Designing a minibinder against a Tsukamurella CdiA-domain protein

The starting design is an 88-residue minibinder that pairs two of its strands with target strands and lays its helix against a target helix. The target is a tRNA nuclease CdiA C-terminal domain-containing protein from Tsukamurella, possibly just one domain of it.

Target sequence: MFHVHALQELRRRLLISGRVDERVGKPLDRRERTVVDTLVAEGRNVTVLARARTGDSTPDIAVDGRAAEIKSSTRGNARAFAFRVGEVWDRQGTGLVFVNADESAIDHADLVGAMQALVAHGDAAYIRVIGRRADIELGRWP

Starting binder: MKKSPTIEIDAVTNSGEDVDITIDIEQDEDGDVSVDVKHNIENDPDLDFFAKSVKGALKGAVKNGGSAIVRLKSPDLPITLAAEVTID

Predicted structure:
């Protein structure tokens, strides 16, 4: 047996914008900026991080002090994209992933299902899929 | 066969149109999940995309456990559905 506890909320509040600190960080591309702008508009404080000093993969941003990765979905299939996202956790230990799905060619339901599977299997703690028409949060913000 | 209660979303657009969305979730004996999302608005790509997002997120949450929050991004009608699934 399963239970679904569902809540309906209408958009209801004005948030005070957060801040973005880009003084030291790498230049953001357009899709990364879309993610950062969304977070800042929701009141998050974002720091754009510098390129790795060690030469290994490093997180792209810090959101309210927590390291996070930004992945853009454009081409390919959901399974291939999910492997790329799962590698972030394995290589960086970053539990927060923001996916820009705005220009994705991947079937949206397949993309969302693949991201949900990553969270359910413990390959990420939290994945947010940011699209033009819908915004999906999966898992729990630590 | 497992079923959730029907989820109903009632809202009014900025132009005054009534929006009714219903969501039915079933899981058969083999574990296959069926999510049926219906709405009353013709030719609304934003609601159609929202329905696809809800279907994918809830199907995955029921099958694998977990939770999902789906927000419709429409300036005319902001809708948030948050769901947490428990498997007994």
């Amino acid at each position: 047996m399963f239970h679904v506890h569902a809540l309906q909320e209408l958009r209801r509040r004005l948030l005070i914008s957060g801040r973005v600190d880009e003084r030291v960080g790498k230049p953001l591309d357009r899709r990364e900026r879309t993610v950062v702008d969304t977070l800042v508009a929701e009141g998050r404080n974002v720091t754009v991080l510098a390129r790795a000093r060690t030469g290994d993969s490093t997180p792209d941003i810090a959101v309210d002090g927590r390291a996070a990765e930004i992945k853009s979905s454009t081409r390919g299939n959901a399974r291939a994209f999910a492997f790329r996202v799962g590698e972030v956790w394995d290589r960086q230990g970053t539990g927060l992933v923001f996916v820009n799905a705005d220009e994705s060619a991947i079937d949206h339901a397949d993309l969302v299902g693949a991201m949900q599977a990553l969270v359910a299997h413990g390959d990420a703690a939290y994945i947010r899929v940011i699209g033009r028409r819908a915004d999906i949060e999966l898992g729990r913000w630590p | 066969m497992k079923k959730s209660p029907t989820i109903e979303i009632d809202a009014v657009t900025n132009s005054g149109e009534d929006v009714d969305i219903t969501i039915d979730i079933e899981q058969d004996e083999d574990g296959d999940v069926s999510v049926d999302v219906k709405h009353n608005i013709e030719n609304d790509p934003d609601l159609d995309f929202f329905a696809k997002s809800v279907k994918g997120a809830l199907k995955g949450a029921v099958k694998n456990g977990g939770s999902a929050i789906v927000r419709l991004k429409s300036p005319d009608l902001p809708i948030t559905l948050a769901a947490e699934v428990t498997i007994d």

All structures and outcomes here are computed predictions, judged at the interface rather than measured.

Binder residues 80 to 88 form backbone hydrogen bonds along target Met1 to Glu9, while binder Ile69 and Arg71 pair with target Glu137 and Asp135. The binder's helix meets target His108, Arg133 and Ile136, and several binder side chains gather around target Phe2. Each variant edits the template, meaning the best design so far.

1. Q: Is the variant with Ala61→Arg and Thr86→Phe predicted to bind better than the template? A: No, predicted far worse. In the template, helix residue Ala61 grazes target Gln116, and Thr86 pairs its backbone with target His3. The variant cannot be placed reliably, so contacts cannot show which larger side chain is responsible.

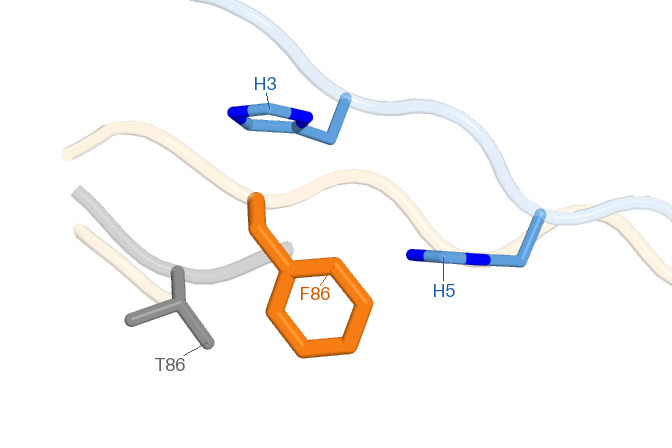
Thr86→Phe near target His3 and His5, with the old side chain gray, the new one orange and target residues blue. These views use one predicted model apiece and draw its polar contacts as dashes; a bond that most other predictions lack is treated as absent in the text.

2. Q: What would you expect Ile69→Val with Asp88→Phe to do to binding strength, if anything? A: Weaken it greatly, the prediction says. Binder Ile69 pairs with target Glu137, and terminal Asp88 hydrogen-bonds to target Met1 and His3. No dependable complex emerges after the edits, and their effects cannot be separated.

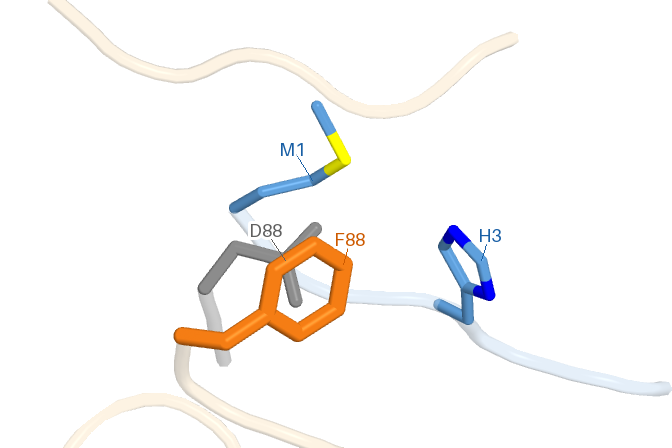
Asp88→Phe beside target Met1 and His3.

3. Q: Is Ala11→Leu harmful or helpful? A: Harmful, as modelled. Neither side chain at this strand position steadily touches the target, suggesting an indirect effect. Binder Ile25 and Asn64 gain contacts, but Val62 and Asp88 stop packing against target Phe2 and Met1, respectively.

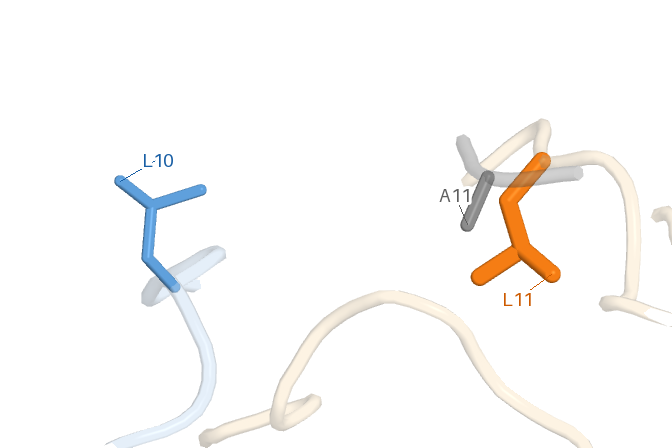
Ala11→Leu with target Leu10.

4. Q: Do Pro45→Tyr and Ala82→Lys weaken or strengthen the binder's grip? A: They greatly weaken the predicted grip. Helix residue Pro45 brushes target Arg133 in the template, and Ala82 pairs with target Leu7. The variant's placement is uncertain, leaving the cause unresolved.

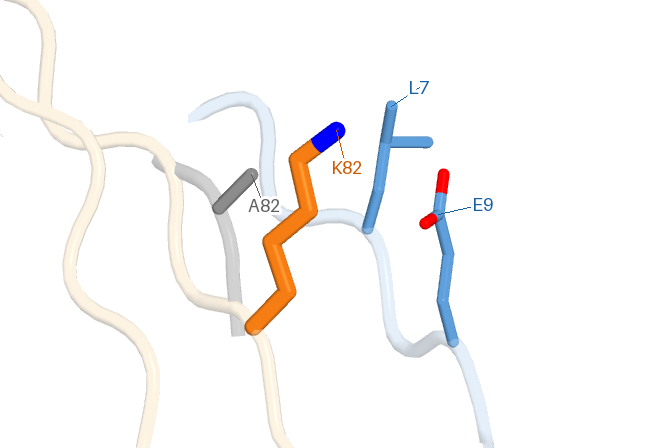
Ala82→Lys near target Leu7 and Glu9, with the variant overlaid on the earlier pose.

5. Q: Is the Ala82→Phe variant predicted to be the better binder? A: No, predicted worse. The ring rests against target Leu7, but the backbone hydrogen bond to that residue disappears, as does the one between binder Asp88 and target Met1. Bulk here may disturb the strand pairing.

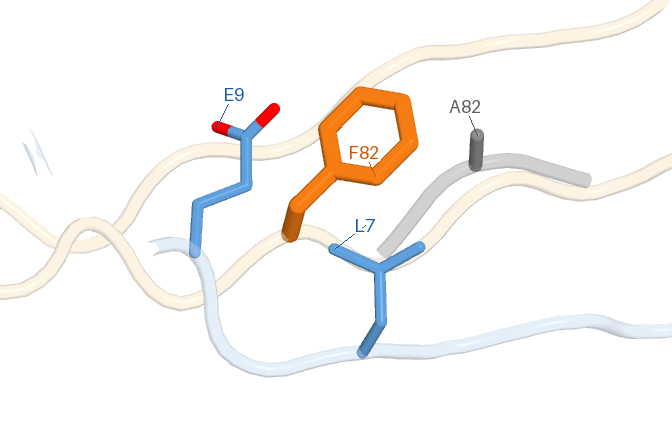
Ala82→Phe near target Leu7 and Glu9, with the old binder overlaid on the new pose.

6. Q: What would you expect Ala68→Phe to do to binding strength? A: Strengthen it, by prediction, and Phe68 joins the template. Alanine on this strand only skims target Glu137 and Leu138, whereas phenylalanine packs against Leu138. Neighbouring binder Ile69 also gains packing on Glu137. The ring probably covers hydrophobic surface that a methyl group hardly reaches.

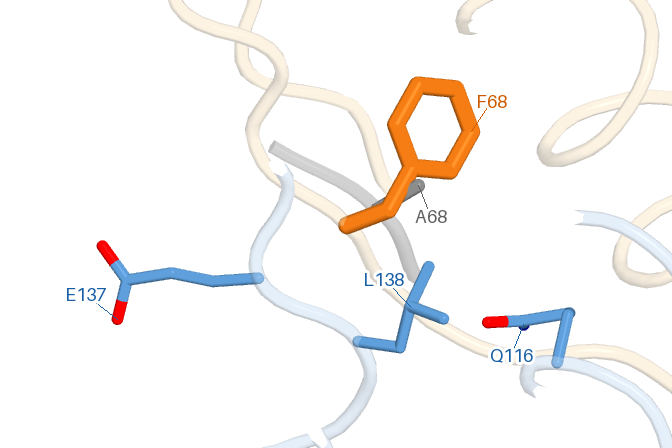
Ala68→Phe among target Gln116, Glu137 and Leu138.

7. Q: Is Ile7→Tyr with Val62→Ile harmful or helpful? A: Very harmful, as computed. Binder strand position 7 switches from target Ala6 to Val4, while helix position 62 stays against target Phe2. Binder Phe68 loses target Leu138, which may account for part of the decline, though neither edit is tested alone.

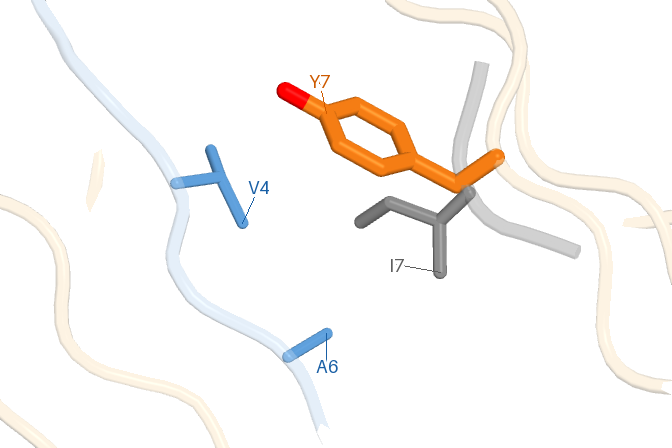
Ile7→Tyr beside target Val4 and Ala6.

8. Q: Do Ser53→Leu and Ile69→Phe weaken or strengthen the grip? A: Neither; the predicted grip is essentially unchanged. Binder helix position 53 trades a hydrogen bond to target His108 for packing on Ala134, retaining Ile136. Binder position 69 keeps its contacts with target Glu137 and reaches Arg11. Gains and losses may cancel, and the template stands.

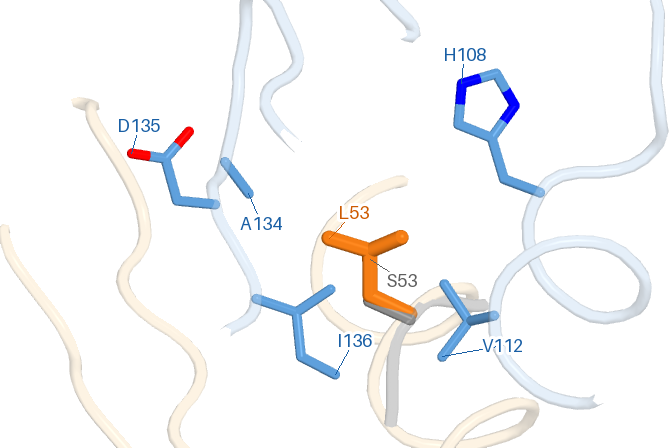
Ser53→Leu among target His108, Val112, Ala134, Asp135 and Ile136.

9. Q: Is the Thr80→Val variant predicted to be the better binder? A: No, predicted comparable, so Thr80 stays. Both similarly shaped residues pack against target Glu9 and bond to its backbone, suggesting that this strand position can do without a hydroxyl.

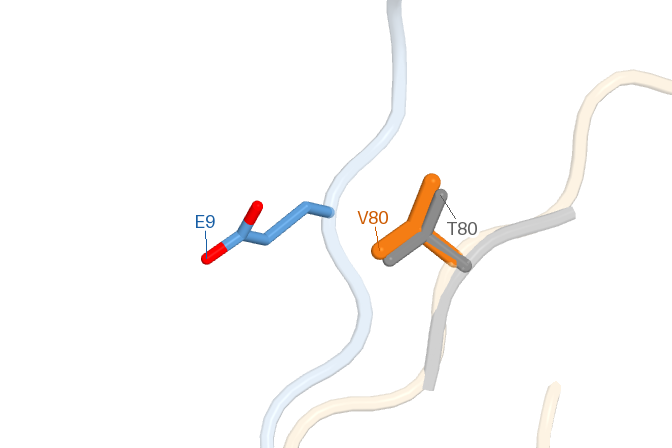
Thr80→Val beside target Glu9.

10. Q: What would you expect Phe68→Tyr to do to binding strength? A: Weaken it sharply, in the prediction. Binder Phe68 lies against target Leu138, but the tyrosine variant has no trustworthy placement. Its added hydroxyl might be crowded or buried without a partner, although no contacts confirm this.

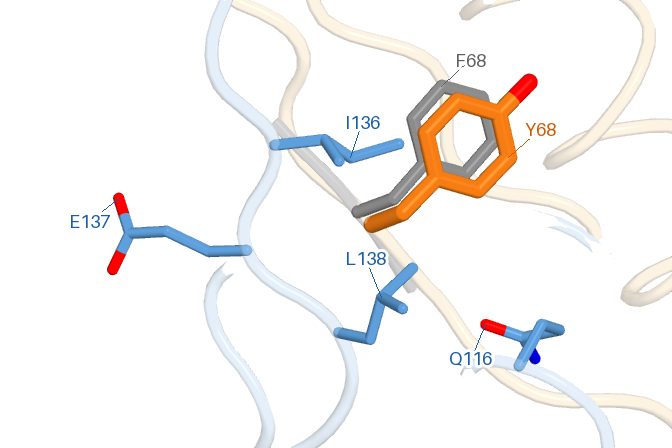
Phe68→Tyr with target Gln116, Ile136, Glu137 and Leu138.

11. Q: Is Ala57→Ser harmful or helpful? A: Neither, as modelled, so Ala57 stays. Both small helix residues merely brush target Val112, Gln116 and Leu138, with serine also skimming Ile136. A new hydrogen bond from binder Ser67 to target Arg140 brings no evident benefit.

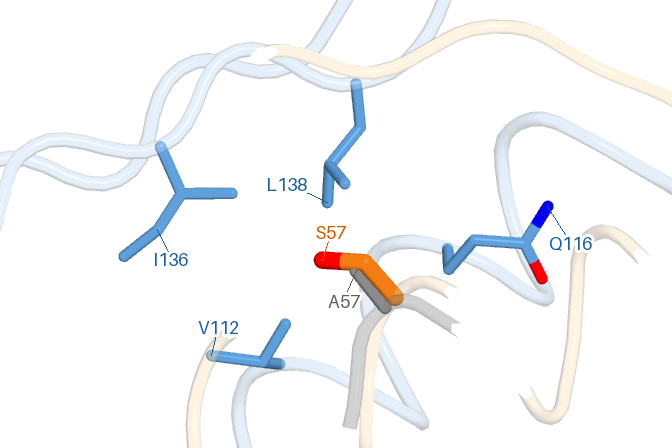
Ala57→Ser near target Val112, Gln116, Ile136 and Leu138.

12. Q: Does Ile25→Trp weaken or strengthen the grip? A: It weakens the computed grip. This strand position still touches target Phe2, but binder Ser4 and Val62 lose that contact, and Ala82 loses its backbone bond to target Leu7. Despite gains elsewhere, the large ring probably crowds the cluster around Phe2.

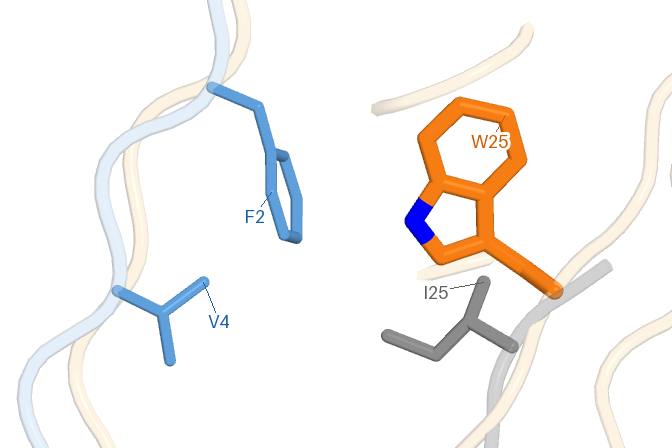
Ile25→Trp beside target Phe2 and Val4.

13. Q: Is the variant with Asp10→Ser and Lys52→Ser predicted to be the better binder? A: Yes, predicted better, and both edits enter the template. Strand residue Asp10 has only a marginal contact with target Gln8 by this stage, whereas Ser10 makes a backbone hydrogen bond to it. Binder helix position 52 exchanges packing on target His108 for a hydrogen bond to the Ala109 backbone. Binder Asn64 and Gly65 also gain bonds to target Gln116. Smaller side chains may allow closer seating, but the credit cannot be divided.

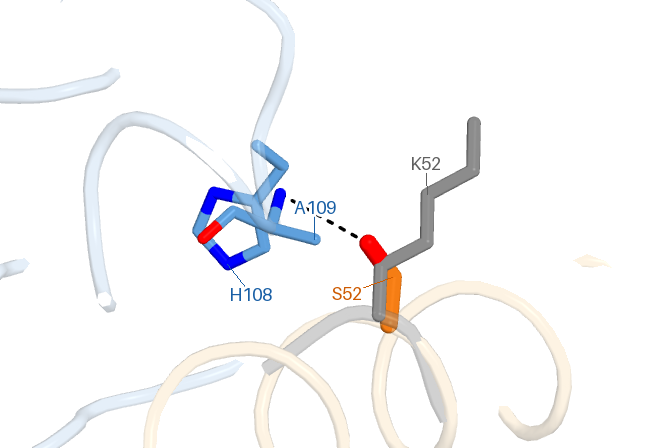
Lys52→Ser beside target His108 and Ala109.

14. Q: What would you expect Phe49→Glu to do to binding strength? A: Weaken it greatly, as computed. Helix residue Phe49 packs against target His108, Arg133 and Ala134. Glutamate touches target His108, Gly131 and Arg132 and hydrogen-bonds to the backbone from Arg132 to Ala134, while binder Ser52 loses its bond to target Ala109. The new bonds probably cannot repay losing the ring and stripping water from a charge.

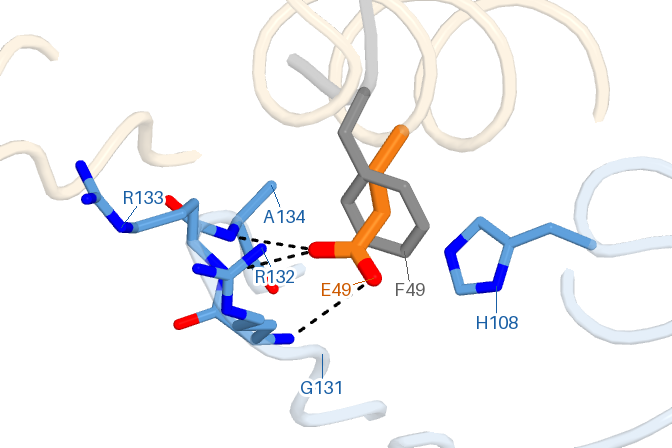
Phe49→Glu among target His108, Gly131, Arg132, Arg133 and Ala134.

15. Q: Is Thr80→Lys with Thr86→His harmful or helpful? A: Very harmful, by prediction. Both positions retain their backbone bonds, to target Glu9 and His3 respectively, so their own contacts do not explain it. Elsewhere, binder Ile9 and Ser10 lose contacts with target Gln8, and binder Val62 with target Phe2. Replacing strand-favoring, β-branched threonines may unsettle the sheet.

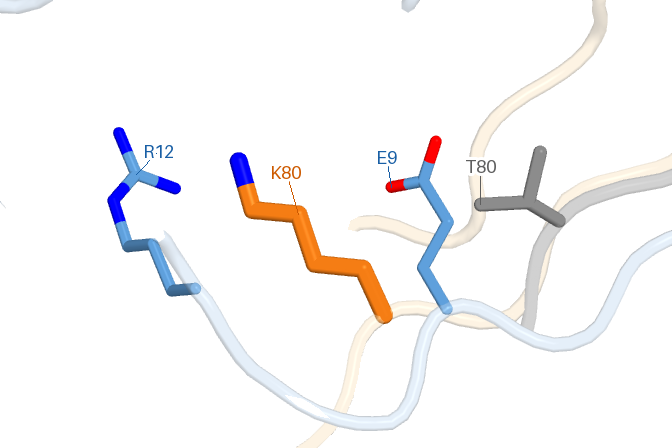
Thr80→Lys near target Glu9 and Arg12, with the old binder overlaid on the new pose.

16. Q: Does Leu72→Ile weaken or strengthen the grip? A: It strengthens the predicted grip and is kept. Leucine grazes target Arg133, while isoleucine makes no lasting target contact. Binder Lys2 gains packing on target Phe2, and binder Phe49 loses it on target Ala134. These contacts offer no clear explanation; perhaps β-branching suits this strand.

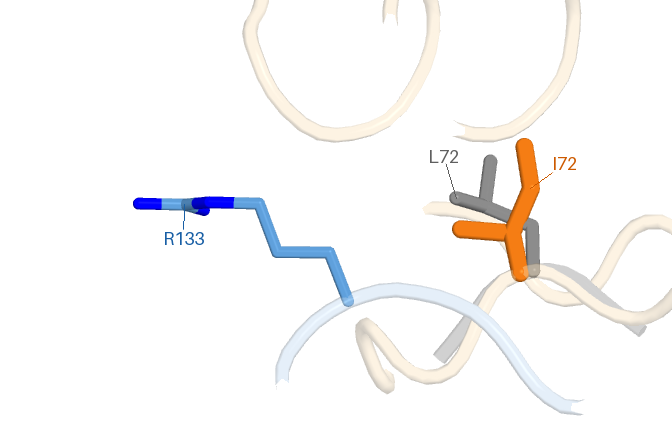
Leu72→Ile near target Arg133.

The best design carries Asp10→Ser, Lys52→Ser, Ala68→Phe and Leu72→Ile. It is predicted to bind far better than the start, with a confidently modelled interface.

Final binder: MKKSPTIEISAVTNSGEDVDITIDIEQDEDGDVSVDVKHNIENDPDLDFFASSVKGALKGAVKNGGSFIVRIKSPDLPITLAAEVTID

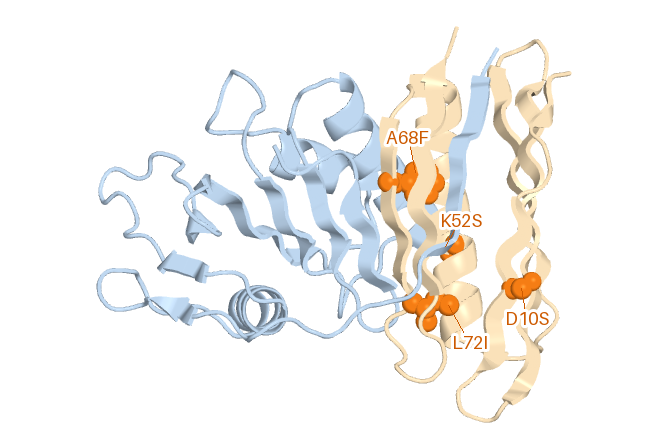
The whole final complex, with the target pale blue, the binder pale orange and side chains that differ from the start as orange spheres.

The predictions favor a binder that preserves backbone pairing along both target strands, through binder positions 67 to 71 and 80 to 88. On those binder strands they favor phenylalanine at 68 against target Leu138, isoleucine at 72, small alanine at 82, and threonine or valine at 80. On the helix they favor phenylalanine at 49 against target His108 and Arg133, and serine at 52, tested only together with strand residue Ser10. The best design also retains salt bridges from binder Asp46, Arg71 and Glu84 to target Arg133, Glu137 and Arg140, respectively, though no edit probes them.

The predictions disfavor tyrosine at binder position 68, glutamate at 49, and added bulk at 11, 25 or 82. Paired edits that replace Thr86 or Asp88 also fare poorly, as do variants that pull binder Val62 away from target Phe2.